Mutating a minibinder against archaeal ribonuclease P protein component 2

Target sequence: MKLKPLLPILREKKRYITFNAESKSNLDYVSLKGAINESLKGYIGDLGSSKAGLIFMDKLYDSDTQTGVVRVGNKYVDHLKASFALIKNINKHPVIVKSIKTSGALSKINNKQTKNNNKKQKNTKKS

Starting binder sequence: DEKEYSFDELYEYIIKRGKEYIDSVMSDVDDKDLKRRVLINASAPVLNSYKGYEPITSSDMDEAMNEFEDNANKIVKILKEKLQ

Predicted complex (target, then binder):
Amino acid sequence: MKLKPLLPILREKKRYITFNAESKSNLDYVSLKGAINESLKGYIGDLGSSKAGLIFMDKLYDSDTQTGVVRVGNKYVDHLKASFALIKNINKHPVIVKSIKTSGALSKINNKQTKNNNKKQKNTKKS
Amino acid sequence: DEKEYSFDELYEYIIKRGKEYIDSVMSDVDDKDLKRRVLINASAPVLNSYKGYEPITSSDMDEAMNEFEDNANKIVKILKEKLQ
Repeated sequence: MKLKPLLPILREKKRYITFNAESKSNLDYVSLKGAINESLKGYIGDLGSSKAGLIFMDKLYDSDTQTGVVRVGNKYVDHLKASFALIKNINKHPVIVKSIKTSGALSKINNKQTKNNNKKQKNTKKS
Repeated sequence: DEKEYSFDELYEYIIKRGKEYIDSVMSDVDDKDLKRRVLINASAPVLNSYKGYEPITSSDMDEAMNEFEDNANKIVKILKEKLQ
């Protein structure tokens, strides 16, 4: 098997998951990443976790809101989301980890586009 | 004509109906905390997609509930495959 890059049509699609960890006290980011990795690995095993290809976008992590972004193979998005429900504690602190948004690209991590484009134009223009 | 709702009303609708749905599809699961975490994980992306999206119509409420149910079904299917 060749290890060279596949043709674009054959490349496995990647998805970016915006996640949030809700807790009473701030959690260590390294511990949060570890908990997410371990929950997925405990769920689908070492081989499955390797295939999922988790890559955390560390520069996008907001420690004030505990909201971050992780990249995952398209076929494993639902497995990752399910594994979030299994995380109950991080370092003995109760936590709720949840998926907020799934995007095909980092530039699309914004909220859903509004249907009221006319309102937007009206707000920026005279009558 | 078509009734308009606030985001808070959508939020309450999804959580209330979502809890009923989770209790139904996870009726064989005795772990209340897991059911709560599934509810949160199924609802969060739906609720996030409607932040700043106003007005919210009855049609939007129905679509949001359908999206919730789809999310919940995927999560529950995967959890039951592992737990079995």

The site on this archaeal ribonuclease P subunit has two main parts. The 84-residue binder lays helix 2 along the target's strand at I96 to I100, and helix 3 against a helical patch that includes the target's Y43, D78, H79, A82 and L86. Nothing here is measured in a lab: all structures and outcomes come from computer prediction. Each mutant is made from the current lead, initially the starting binder, and compared with it.

The binder's loop residue D31 forms a salt bridge with the target's K88. Would D31->E be predicted to help or hurt the interaction? Neither, really. The longer glutamate only grazes K88, while the binder's N48 gains a hydrogen bond to the backbone of target I100. The salt bridge seems dispensable, or its loss is offset. The lead keeps D31.

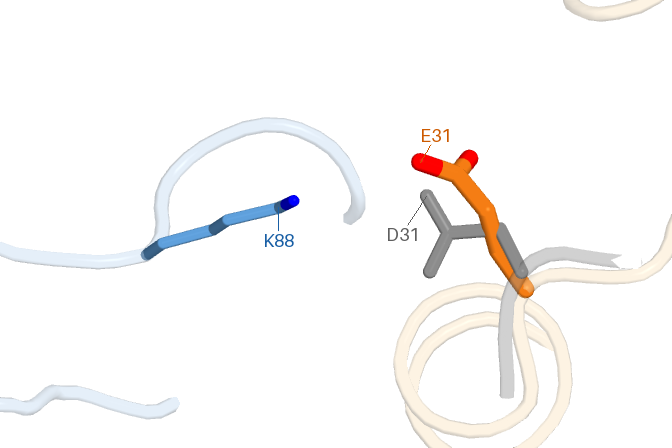
D31->E beside target K88, with the old side chain gray, the new one orange and target residues blue. The close-ups each come from a single predicted structure, whose polar contacts are dashed; the text goes by what most predictions agree on, which may be fewer bonds.

In helix 2, binder R37 rests against target A85 and K88 and hydrogen bonds to the backbone of I87 and V95; binder S49, E54 and D60 have no lasting contacts. Do R37->K, S49->R, E54->D and D60->N together favour or disfavour predicted binding? They strongly disfavour it, and no reliable pose emerges. Lysine keeps the charge but cannot reproduce arginine's spread of hydrogen bond donors, a plausible cause that this mutant does not isolate.

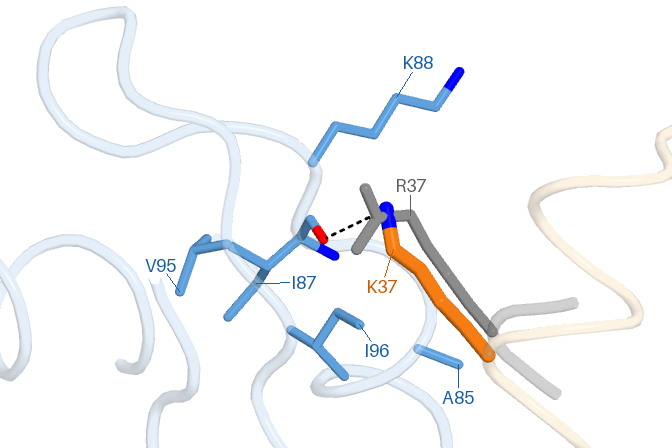
R37->K with target A85, I87, K88, V95 and I96.

Also in helix 2, binder N41 hydrogen bonds to the backbone of target V97 and S99 and lies against K98, while binder P45 skims S99 and I100. Is N41->A with P45->K harmful or helpful to the modelled complex? Very harmful. The binder can no longer be placed with confidence. Alanine has no amide to pair with the strand, and lysine may crowd it, so either could be responsible.

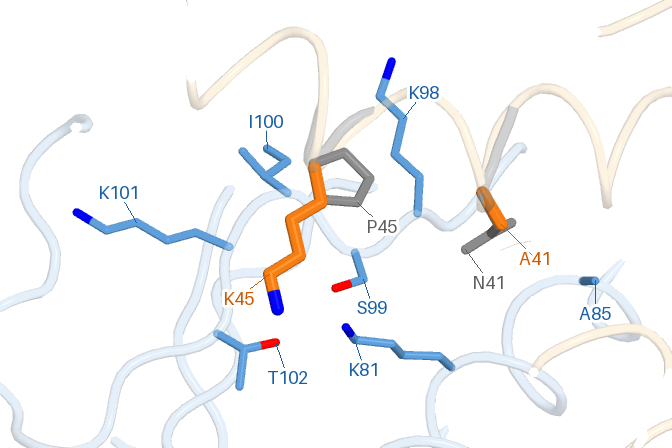
N41->A and P45->K overlaid on the lead's pose, near target K98, S99 and I100.

Near the end of helix 3, binder K82 leans on target Y43. Compared with the current lead, does K82->M improve predicted binding? Yes, it does. The pose shifts, and methionine reaches target H79 as well as Y43; binder L83 now meets Y43 while binder I78 stops packing against it. A flexible, uncharged chain probably suits these rings better than a charged one. This mutant becomes the current lead.

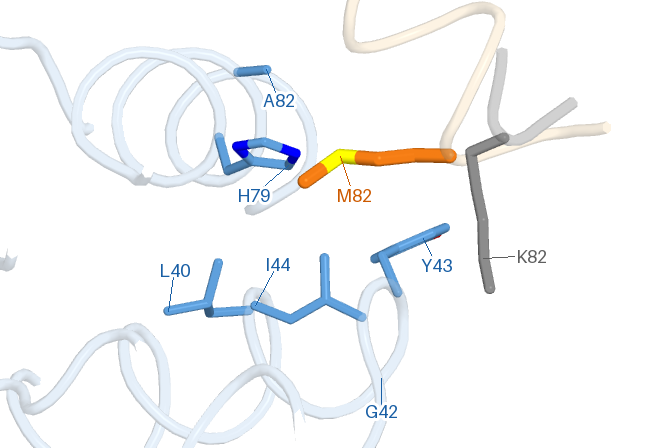
K82->M among target Y43, H79 and A82.

Binder I75, in helix 3, sits against target A82, and the loop residue P55 has no regular partner. In your opinion, do P55->V and I75->L push predicted affinity up or down? Up. In a shifted pose, leucine covers target K81 and A82, and valine brushes K119. Binder L83 picks up target L86, while binder L34 leaves A85. Leucine's shape and its preference for helices may help, though the pair shares the credit. Both mutations are carried forward.

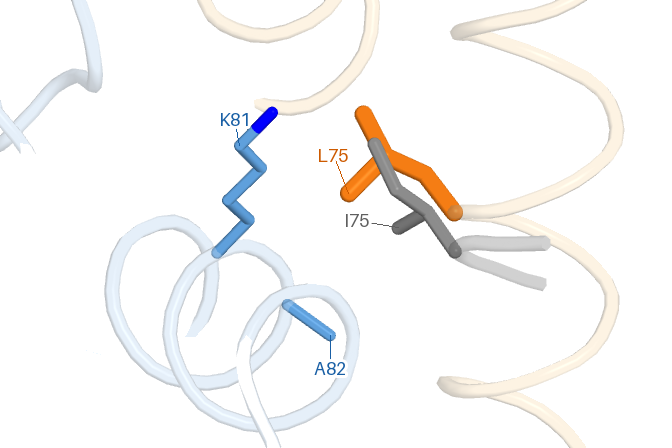
I75->L against target K81 and A82.

Binder A44 touches target K98, P45 skims the strand, L75 covers K81 and A82, and E4 is free of steady contacts. Is predicted binding lost with E4->D, A44->L, P45->N and L75->K? Yes, it declines sharply, leaving no trustworthy pose. Leucine may be too large where alanine meets the strand, and lysine brings a positive charge near target K81, but these effects cannot be separated.

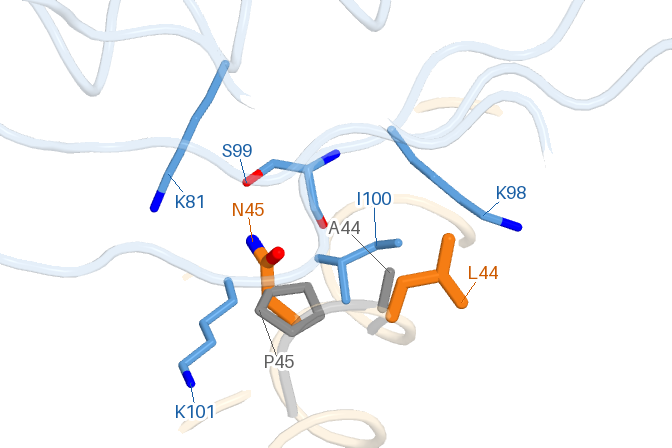
A44->L and P45->N overlaid on the lead's pose, near target K98 to K101.

In the current lead, binder V55 brushes target K119, D60 forms a salt bridge with that lysine, K74 lies against target D78, and M82 against Y43. Would V55->Y, D60->E, K74->N and M82->Y be expected to help or hurt? Hurt. Binder Y55, E60 and N74 merely graze target K120, K119 and D78, respectively. Binder Y82 still meets Y43, but L83 loses Y43 and L86, although L34 and I78 regain contacts. Weaker charge pairing and a bulky ring displacing L83 are both possible explanations.

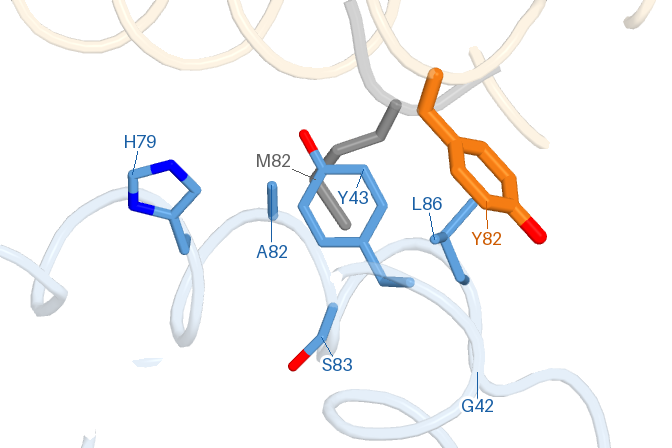
M82->Y with target Y43, H79, S83 and L86.

Binder E20, in helix 1, has no lasting contact with the target. Does E20->K favour or disfavour predicted binding? It does neither. The lysine finds no partner either, so the charge reversal probably lies too far away to matter, and the lead stands.

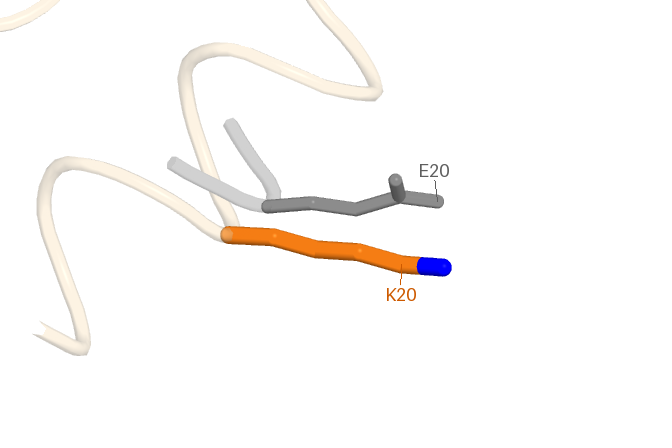
E20->K, with no target residue near enough to draw.

Binder I14 is another helix 1 residue without a target partner. Is I14->L harmful or helpful to the modelled complex? Neither; it is roughly neutral. Leucine also stays off the target and preserves the size and hydrophobicity of the position. The lead keeps I14.

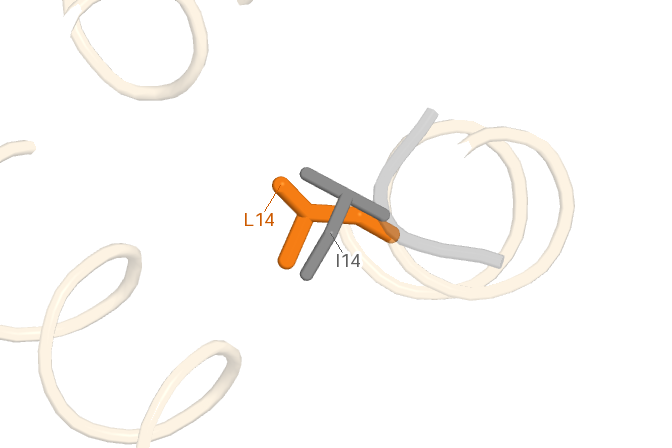
I14->L, with no target residue in drawing range.

Binder K19, also in helix 1, does not engage the target. Does the K19->I version have better predicted binding than the current lead? No, it is on a par and is not kept. Isoleucine makes no steady contact, and binder L83 slips off target L86 without evident cost.

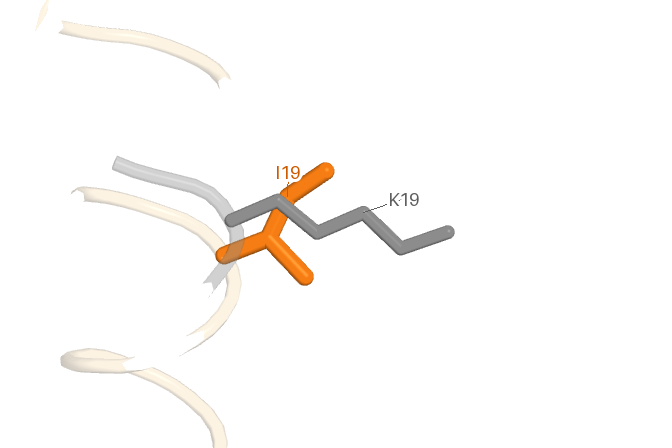
K19->I, with no target residue close enough to show.

In helix 3, binder L75 covers target K81 and A82, and binder L79 covers A82 and L86. Would you say L75->K with L79->I pushes predicted affinity up or down? Far down, with no dependable pose. Both mutants carrying a lysine at 75 fare this way, suggesting that its charge is unwelcome beside target K81. It is never tested alone, however, and isoleucine's branching may also spoil the fit.

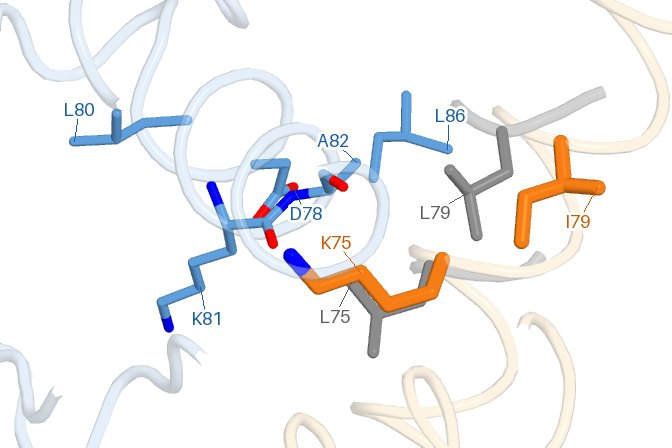
L75->K and L79->I overlaid on the lead's pose, near target K81, A82 and L86.

Binder Y53, in a loop, rests on target K119 and binder M82 on Y43, while E4 and E54 lack steady partners. Is predicted binding lost with E4->P, Y53->W, E54->D and M82->R? Yes, it declines. The pose moves: tryptophan meets target N116 and N117, and aspartate grazes N118 and Q121. Arginine touches target Y43 and L86 and hydrogen bonds to the G42 backbone. Binder I78 regains Y43, but L83 again loses Y43 and L86. The new contacts apparently fail to make up for the old, though no single mutation can be blamed.

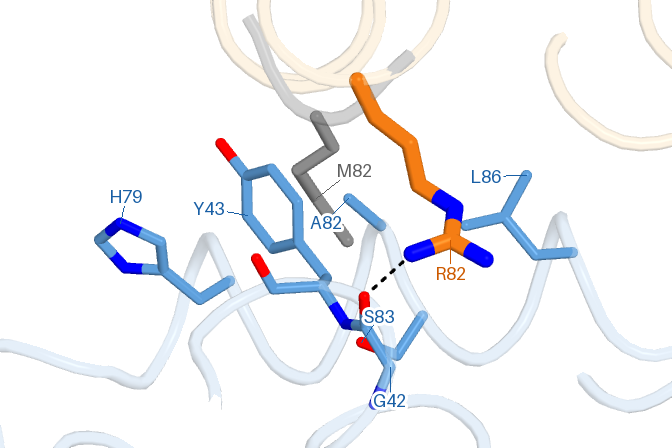
M82->R with target G42, Y43 and L86.

Binder I78 nestles against target D78, H79 and A82, whereas E63, in the same helix, has no lasting contact. Would E63->V with I78->G be predicted to help or hurt? Hurt, badly. Valine remains off the target, and glycine only skims Y43 and A82. As the pose shifts, binder N48 loses target I100 and binder L83 loses Y43 and L86. Glycine is the likelier cause, since it removes a packing side chain and tends to loosen helices.

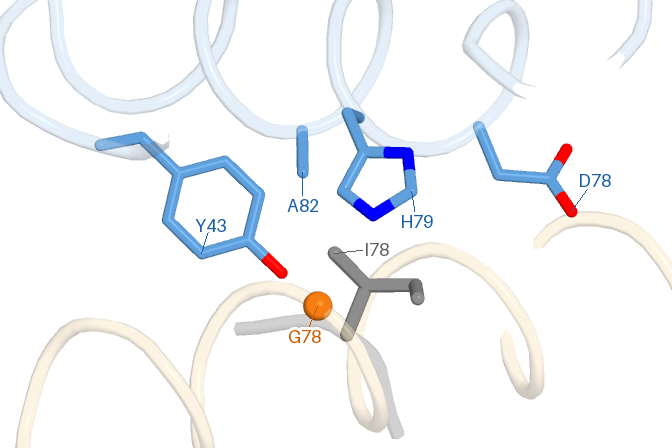
I78->G facing target Y43, D78, H79 and A82.

The binder's loop residue D30 has no steady target partner. Does D30->K favour or disfavour predicted binding? It does neither. Lysine makes no lasting contact, so charge here seems to matter little, and the lead is unchanged.

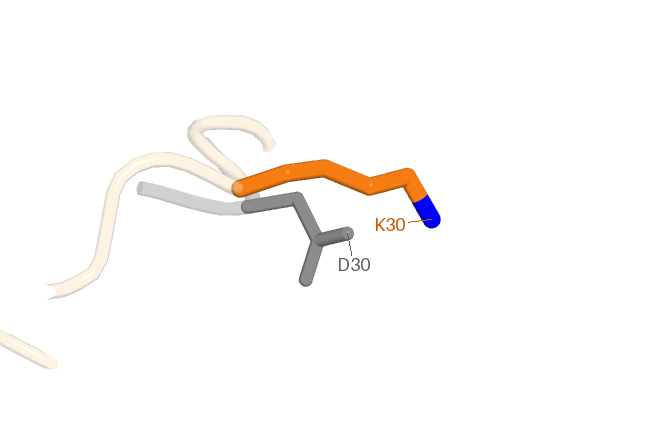
D30->K, with no target residue near enough to draw.

Binder E4 lies in the opening loop, without a regular contact. Is E4->K harmful or helpful to the modelled complex? Neither, and it is not kept. Lysine is equally unengaged. This tolerance hints that the earlier losses involving position 4 arose from the accompanying mutations.

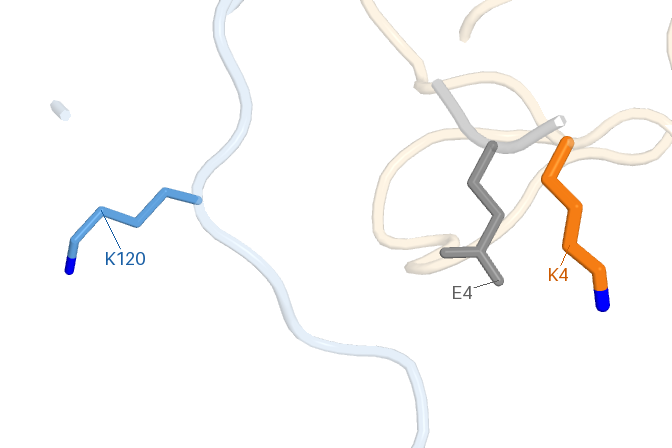
E4->K, with target K120 nearby.

Binder N41 ties helix 2 to the backbone of target V97 and S99 and touches K98. Compared with the current lead, does N41->M improve predicted binding? No, it declines steeply, and no convincing pose remains. This time the position is isolated. Methionine, like the earlier alanine, lacks the amide that can both donate and accept hydrogen bonds, so pairing with the strand's backbone is probably what counts.

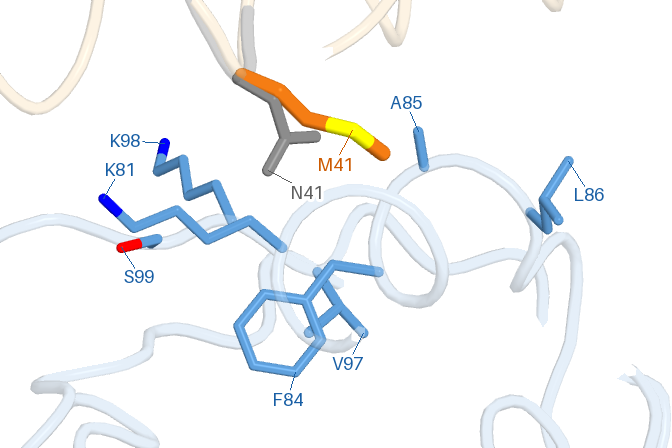
N41->M overlaid on the lead's pose, near target V97, K98 and S99.

Binder R36, in helix 2, just brushes target I96, and E54 has no steady partner. In your view, do R36->W and E54->S push predicted affinity up or down? Neither direction, it seems. The pose shifts, but tryptophan still only brushes I96 and serine stays unengaged. The large ring apparently adds little useful packing, and the lead stands.

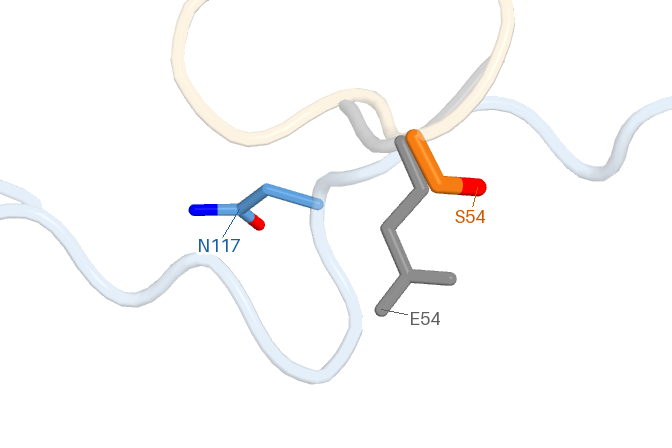
E54->S, with target N117 nearby.

Binder I40 lies against target I96 and K98, and binder L83 against Y43 and L86. Is predicted binding lost with I40->A and L83->I? No, it is preserved, though the lead stays as it is. Alanine hardly reaches the strand and isoleucine has no steady contact. Meanwhile, binder R37 gains a hydrogen bond to the backbone of target K88, and binder M82 reaches L86. These gains may compensate, and they caution against blaming the earlier declines on L83 alone.

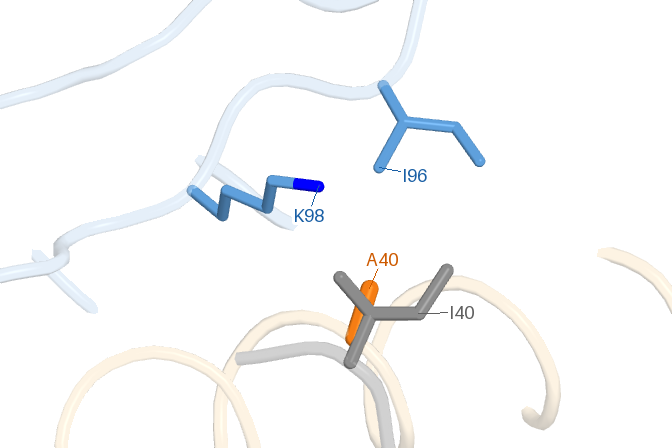
I40->A opposite target I96 and K98.

Binder R36 brushes target I96, while D1, at the start of the chain, and F7 and I14, in helix 1, have no lasting contacts. Would D1->N, F7->Y, I14->L and R36->Y be expected to help or hurt? Help. Tyrosine 36 settles against target I96, binder L34 regains A85, and the other three stay off the target. The tyrosine ring may fit I96 where tryptophan does not, but only I14->L has been tested alone, with a neutral result, so the credit is uncertain. All four are kept.

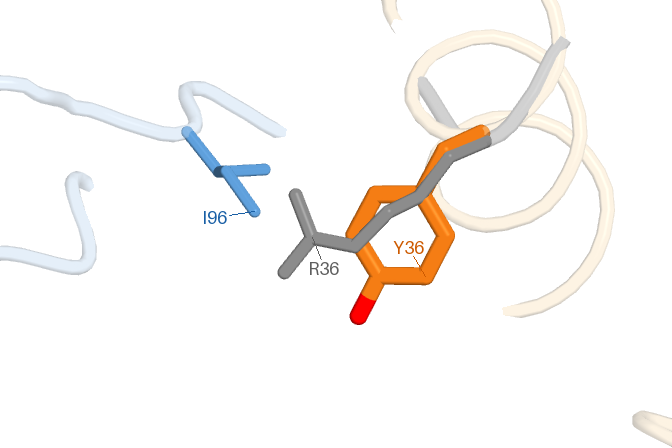
R36->Y against target I96.

This mutant is the best design overall, with a confidently modelled interface and far better predicted binding than the start. It carries D1->N, F7->Y, I14->L, R36->Y, P55->V, I75->L and K82->M.

Final binder sequence: NEKEYSYDELYEYLIKRGKEYIDSVMSDVDDKDLKYRVLINASAPVLNSYKGYEVITSSDMDEAMNEFEDNANKLVKILKEMLQ

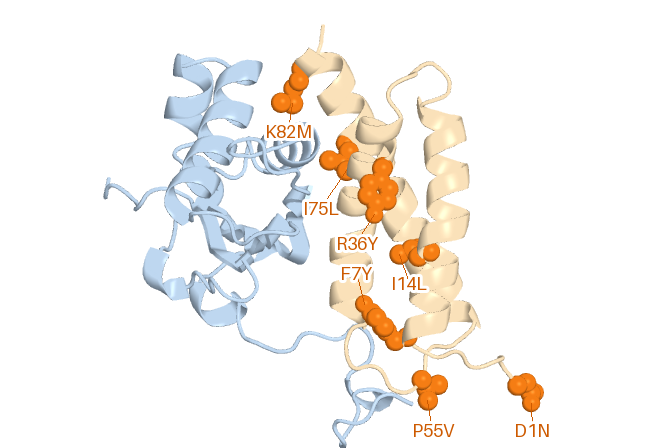
The final complex, with the target pale blue, the binder pale orange and side chains that differ from the start as orange spheres.

Along the target's strand and adjoining loop, the predictions favour side chains that hydrogen bond to backbone. Binder N41, paired with target V97 and S99, is the clearest case; binder R37, reaching I87, K88 and V95, has less direct support. A small residue at binder position 44 and a tyrosine at 36, against target I96, also appear suitable.

On the target's helical patch, the predictions favour uncharged, hydrophobic side chains: the binder's L75, I78, L79 and especially M82, covering target Y43, H79, K81, A82 and L86. They argue against removing the amide at binder position 41 and, on evidence from combined mutations, against lysine at 37 or 75, glycine at 78, and tyrosine or arginine at 82. Binder positions 31, 40 and 83 look more forgiving, and charge reversals away from the interface bring no predicted gain.